User: What is the target, and where does the binder sit on it?

Reply: It is thioredoxin from Actinomycetes, a small protein that reduces disulfide bonds. The site is a largely hydrophobic patch of loops and adjoining helices. All structures and outcomes described here are model predictions, not experimental results.

User: Here is the target sequence: MGVIKSVTDADFSTEVLKSDKPVIVDFWAEWCGPCRQVAPILEEIATEHADKLTVVKLNIDENPATPRDYGVLQIPTLNVYKGGEVVKQIIGAKPKAMLLRELEGII

And the starting 76-residue minibinder: DKPFKGLSIKDILEESRDSIEFFIEIGISEEQIVRDLAAIFAWVFRVEKGDKKPKLLKKYMKEFIKETREMIKELQ

In silico complex, binder last:
């Protein structure tokens, strides 16, 4: 069921910045209860829109450089990358309908 | 009265309103909501202010927990 793969500081450029499709990056941590609430919603979106976007996750405790580089100052945070640039930042846990509204025009 | 981001605790909580509403809707208990948001609050504080200000964090955390409970009651 899980289609969301983990990325790291080391492979972020290849997996996210150089991707042919828009990429949603879920910035999360083990201690983050709200991150657990977002995870199943993201799995649904990834499955339903697999031909139009990629969803990955990055653990901020294990990979501190990327969140620092992109100014991620709270979690969960979803950054949407297209063509190697952040085109949307969604801060905090949101219901699926709100997430899909944020993605309009991107996918 | 501004623990981080140049925002008051009330401003920080207002940014979390949608998330709190969502948690209530899906049945997360008040105790769990408070615990989860407090963990995030502490982490953001340490990122911005460092980990050598435990008394300041404790002061802000007490107020944050109080205000979070009040917002949860407002939204129910």
């Amino acid at each position: 069921m899980g289609v969301i793969k983990s990325v790291t500081d080391a492979d972020f450029s290849t997996e996210v910045l150089k991707s042919d499709k828009p990429v949603i990056v879920d910035f999360w941590a083990e201690w983050c209860g709200p991150c657990r609430q977002v995870a199943p919603i993201l799995e649904e979106i990834a499955t339903e829109h697999a031909d139009k976007l990629t969803v990955v996750k990055l653990n901020i405790d294990e990979n501190p450089a990327t969140p620092r580089d992109y100014g991620v100052l709270q979690i969960p945070t979803l950054n949407v990358y297209k063509g190697g640039e952040v085109v949307k930042q969604i801060i905090g846990a949101k219901p699926k309908a709100m997430l899909l509204r944020e993605l309009e025009g991107i996918i | 009265d501004k623990p981080f981001k140049g925002l008051s605790i009330k401003d920080i909580l207002e940014e979390s309103r949608d998330s709190i509403e969502f948690f209530i809707e899906i049945g997360i208990s008040e105790e769990q909501i408070v615990r989860d948001l407090a963990a995030i609050f502490a982490w953001v504080f340490r990122v911005e202010k460092g980990d050598k200000k435990p008394k300041l964090l404790k002061k802000y955390m007490k107020e944050f927990i109080k205000e979070t409970r009040e917002m949860i009651k407002e939204l129910q």

How do they fit together?

Reply: On binder helix 1, D18 forms a salt bridge with target K94 and touches M98, while S19 hydrogen-bonds to the backbone of target A93. F22 lies against target I41, A93, K94 and P95, and F23 against target P34, Q37 and A93. On helix 2, D36 meets target G33 and P34, A39 meets target W31, and I40 rests on target P34. W43 spans target W31, I60, L73 and Q74, with binder V44 also touching the last two. Each mutant is built on and compared with the incumbent, the best design so far.

User: Is predicted binding lower or higher after D36M/V44Y?

Reply: Much lower. No reliable pose emerges to replace the old contacts with target G33, P34, L73 and Q74. Both helix 2 side chains grow, so crowding is possible, but neither can be blamed alone.

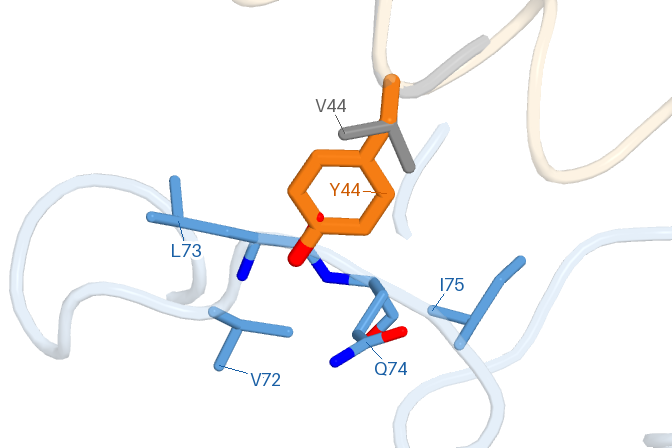
V44Y laid onto the earlier pose beside target L73 and Q74, with the old side chain gray, the new one orange and target residues blue. These views use one predicted model apiece and draw its polar contacts as dashes; the text counts only contacts that most of the models share.

User: Evaluate the effect of F23W/W43Y on predicted affinity.

Reply: It decreases. The ring facing target P34 grows while the one facing target W31 shrinks. The binder's placement becomes uncertain, so contacts cannot show which matters.

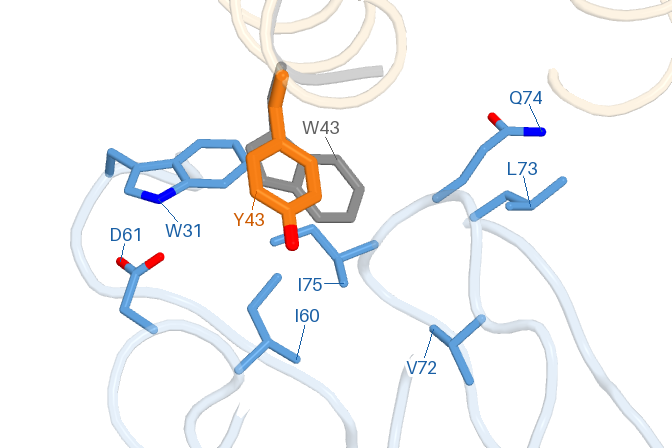
W43Y near target W31, I60, L73 and Q74.

User: Classify modelled binding with S19T/W43Y as increased, decreased or unchanged.

Reply: Increased, making this the incumbent. T19 keeps the hydrogen bond to target A93 and, with an extra methyl group, also packs against it. Y43 holds target W31 and I60 but gives up L73 and Q74. Threonine plausibly supplies the gain, though it is not tested alone.

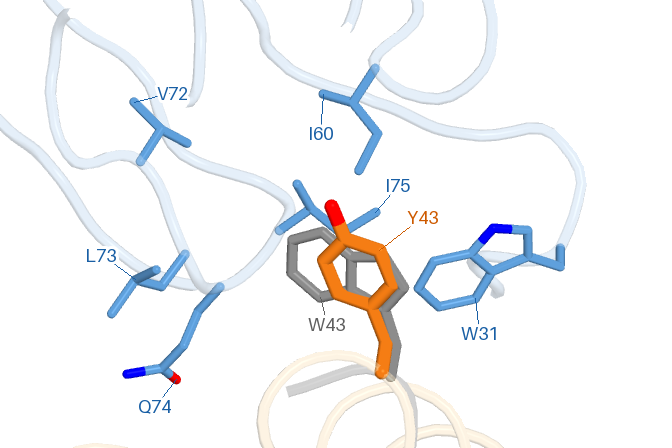
W43Y with target W31, I60, L73 and Q74.

User: Quick question: is A39Y predicted to improve binding?

Reply: No, it is expected to bind worse. Alanine on helix 2 nestles against target W31, whereas tyrosine hardly reaches it. The large ring probably cannot fit there and turns away.

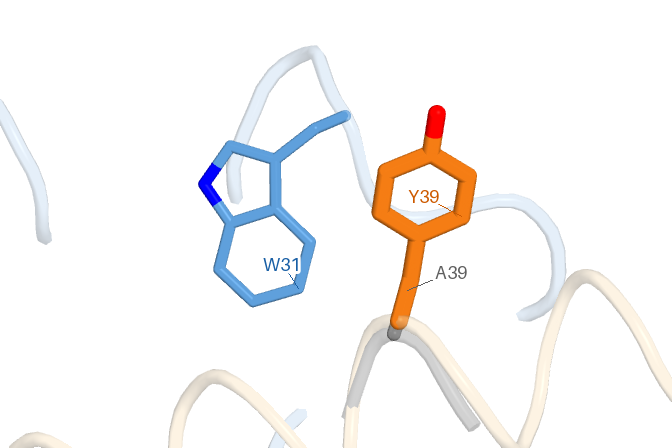
A39Y beside target W31.

User: Weaker or stronger in the predictions: the binder with K5S?

Reply: Neither. This loop lysine leans on target L73 and serine only grazes it, which suggests the contact contributes little. The incumbent keeps K5.

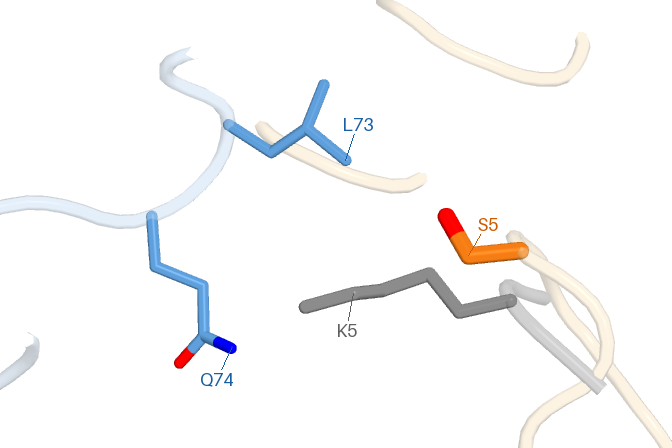
K5S near target L73 and Q74.

User: Is computed binding lower or higher after I40S?

Reply: Far lower. Isoleucine covers the ring of target P34, and with small, polar serine the binder has no dependable pose. Lost hydrophobic packing is the likely cause.

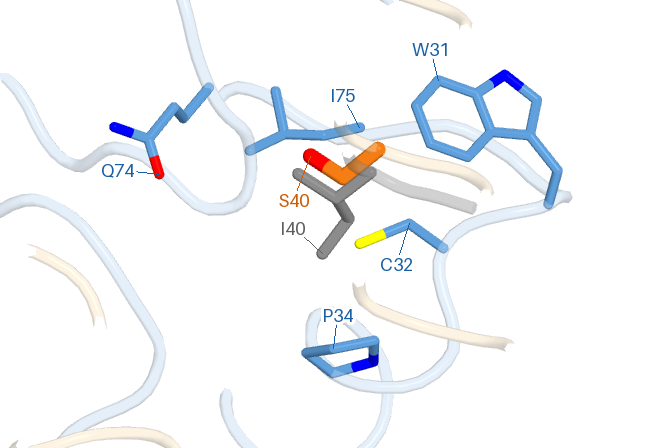
I40S with target W31, P34 and I75.

User: Evaluate the effect of T19M on expected affinity.

Reply: It falls sharply. Methionine touches target P34, G92 and A93, but lacks a hydroxyl for the backbone hydrogen bond. Binder D18 also loses its packing against target K94 and M98. The added surface apparently cannot replace a short polar anchor.

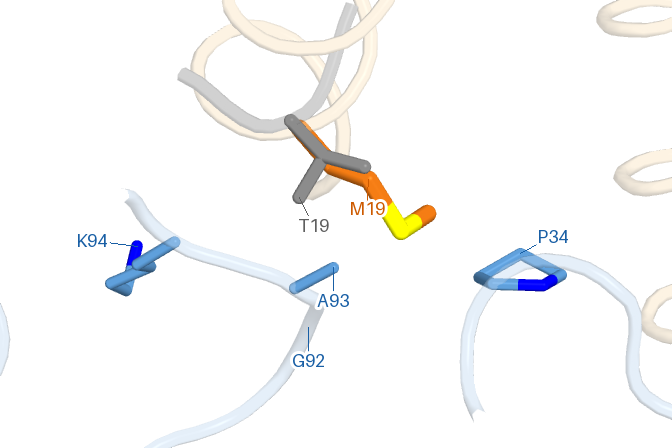
T19M beside target P34, G92 and A93.

User: Classify the predicted effect of I40A on binding.

Reply: Greatly decreased, with no trustworthy pose. Alanine is nonpolar and favors helices, yet fares badly just as serine does. Position 40 therefore seems to need enough bulk to cover target P34.

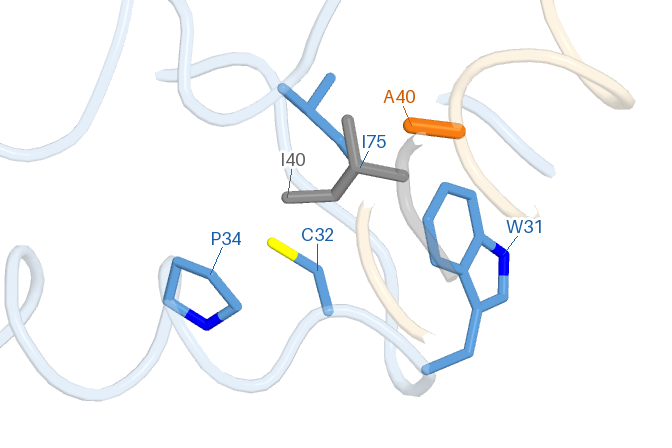
I40A near target W31, C32, P34 and I75.

User: Does F22Y/D36F make the modelled binding better?

Reply: No, far worse, and the binder cannot be placed reliably. Tyrosine adds a hydroxyl where F22 meets target I41 and P95, and phenylalanine adds bulk where D36 meets target G33 and P34. Either could spoil the fit.

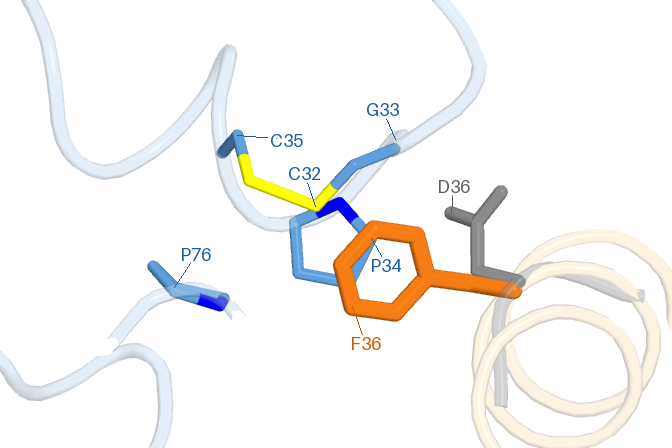
D36F laid onto the earlier pose beside target G33 and P34.

User: Weaker or stronger, as predicted: D18E/Y43D?

Reply: Much weaker, with no convincing pose. Glutamate lengthens the side chain paired with target K94, while aspartate replaces the ring against target W31 and I60 with a small charged group. The latter looks more damaging, but the pair does not prove it.

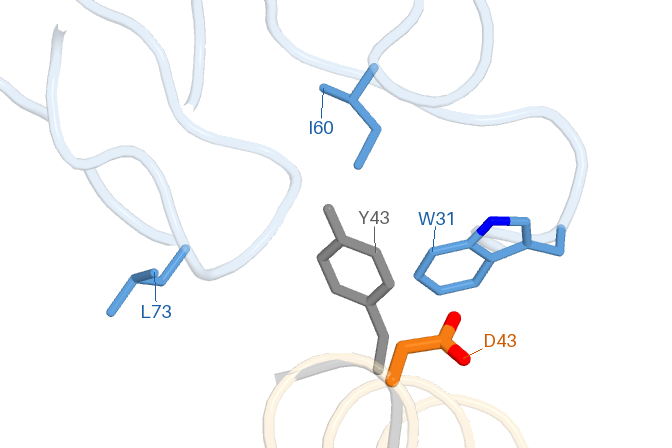
Y43D laid onto the earlier pose near target W31, I60 and L73.

User: Is expected binding lower or higher after K5Y/V44H?

Reply: Far lower. Rings replace the lysine beside target L73 and the valine beside target Q74. The resulting arrangement is too uncertain to explain the drop.

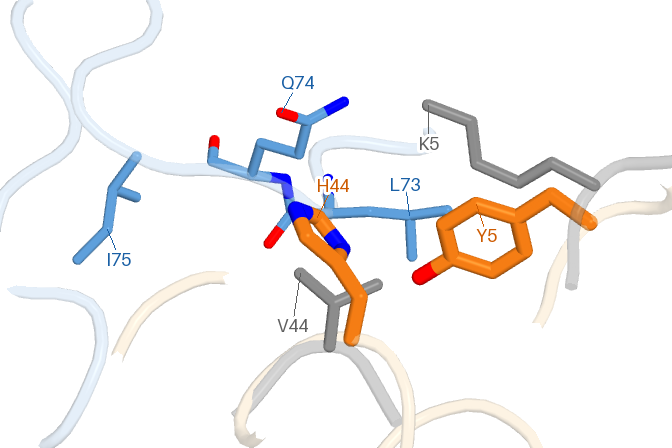
K5Y/V44H laid onto the earlier pose by target L73, Q74 and I75.

User: Evaluate the effect of V44R on computed affinity.

Reply: It increases, and R44 joins T19 and Y43 in the incumbent. Valine touches target Q74, whereas arginine lies against target L73, probably using its long hydrocarbon stem. Target Q74 gains a hydrogen bond from binder E15 and packing from binder I40, and Y43 reaches target L73, although D18 loses packing on target K94. The benefit may come from this wider adjustment.

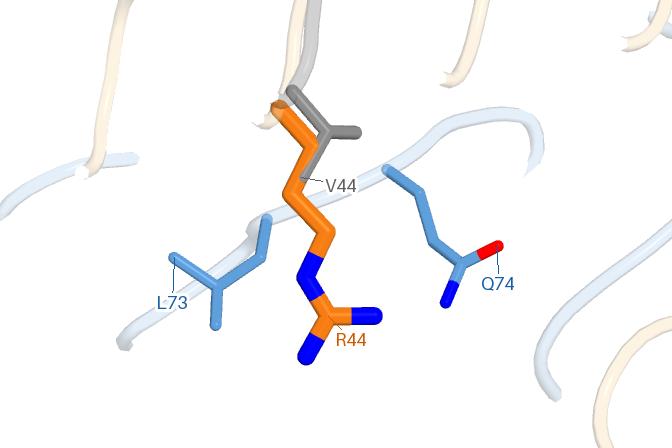
V44R beside target L73 and Q74.

User: Classify the effect of R44Y/V47W on predicted binding.

Reply: Greatly decreased. Y44 spreads over target V72, L73 and Q74, and W47 reaches target P67 and R68, where valine only brushes L73. Binder I28 gains target Q37, and I40 trades target Q74 for W31 and I75. However, the E15 hydrogen bond and Y43's contact with target L73 disappear. The rings may shift the binder unfavorably, but the contacts do not fully explain the loss.

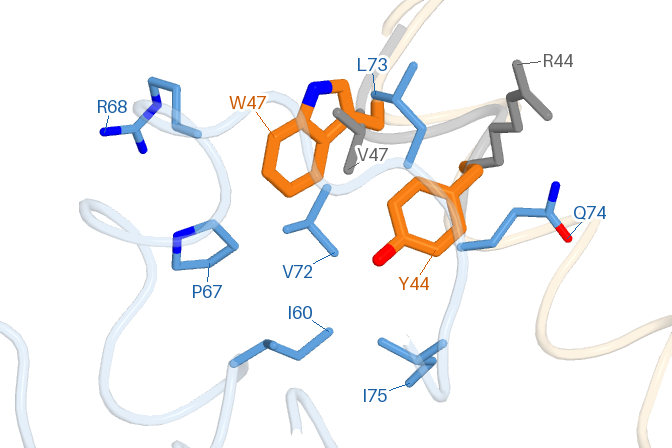
R44Y/V47W with target P67, R68, V72, L73 and Q74.

User: Is T19I/I28Y expected to bind better?

Reply: No, far worse, and without a credible pose. Isoleucine, like methionine, cannot make threonine's hydrogen bond to target A93. That fits a need for the hydroxyl, although enlarging loop residue I28, which skims target Q37, may also hurt.

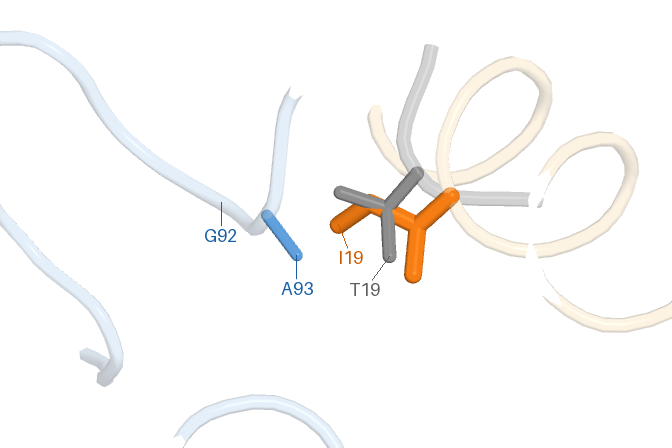
T19I beside target G92 and A93.

User: Weaker or stronger, as modelled: D18R/D36E?

Reply: Much weaker, with the placement unresolved. Arginine reverses the charge facing target K94, presumably turning attraction into repulsion. The longer acid near target G33 and P34 could contribute too.

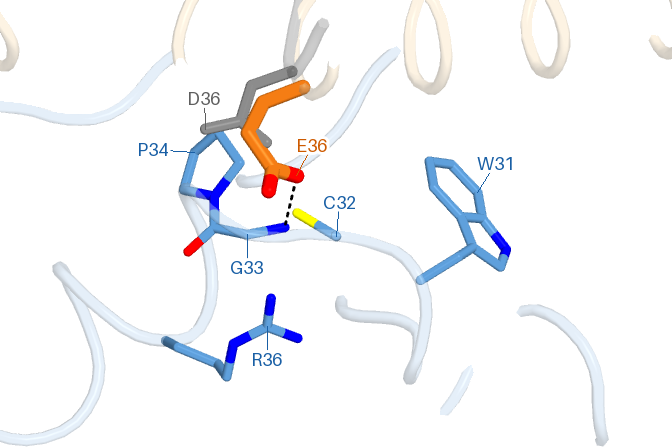
D36E near target G33, P34 and R36.

User: Is predicted binding lower or higher after A39V?

Reply: Higher, so V39 enters the incumbent. Both residues contact target W31, and binder F23 loses target A93, so no new partner explains the gain. Valine may fill the space more fully than alanine without tyrosine's excess bulk.

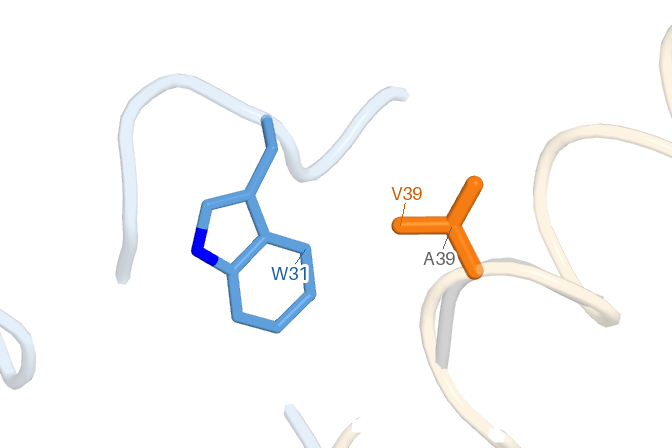
A39V beside target W31.

User: Evaluate the effect of F23L/Y43W on modelled affinity.

Reply: It increases, and both substitutions are kept. L23 retains target Q37 but leaves P34, while W43 adds target Q74 to W31, I60 and L73. Binder T19 now touches target P34, F22 and I26 reach target Q37, and I40 loses target Q74. Leucine may let helix 1 settle closer while tryptophan covers more surface, but their shares cannot be separated.

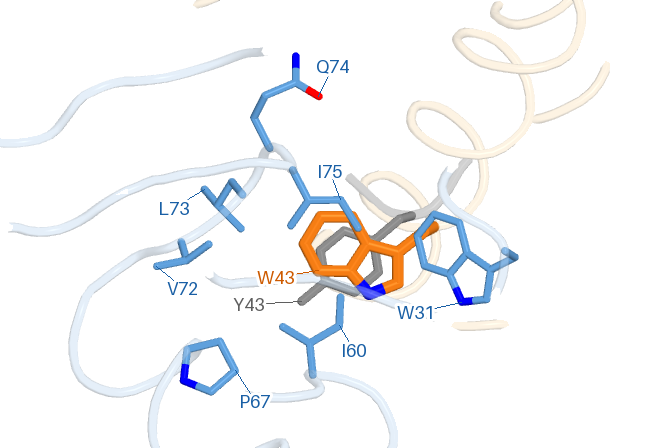
Y43W with target W31, I60, L73 and Q74.

User: Which design ranks highest overall?

Reply: The one carrying S19T/F23L/A39V/V44R, with position 43 back at tryptophan. It is predicted to bind far better than the start. Its confidently modelled interface also includes a hydrogen bond from binder S16 to target Q74, and binder E48 against target L73.

Its sequence is: DKPFKGLSIKDILEESRDTIEFLIEIGISEEQIVRDLAVIFAWRFRVEKGDKKPKLLKKYMKEFIKETREMIKELQ

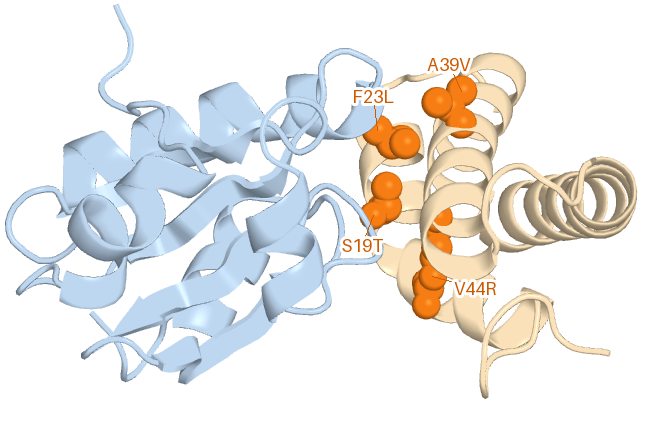
The whole final complex, with the target pale blue, the binder pale orange and side chains that differ from the start as orange spheres.

User: What does this target want from a binder?

Reply: The predictions favor closely sized hydrophobic side chains on binder helix 2: isoleucine at 40 over target P34, valine at 39 against target W31, and an aromatic ring at 43 across target W31 and I60. Both tyrosine and tryptophan appear at 43 in improved mutants, but neither is tested alone. Arginine is preferred to valine at 44, beside target L73.

On helix 1, they favor a small hydroxyl-bearing residue at 19 for the backbone of target A93. The best design also keeps aspartate at 18 opposite target K94 and phenylalanine at 22 against target I41 and P95, with leucine at 23 beside target Q37.

The clearest things to avoid are shrinking binder position 40, methionine at 19 and tyrosine at 39. Rings at 44, larger residues at 36, a positive charge at 18 and an acid at 43 also look unfavorable, though that evidence comes only from paired substitutions.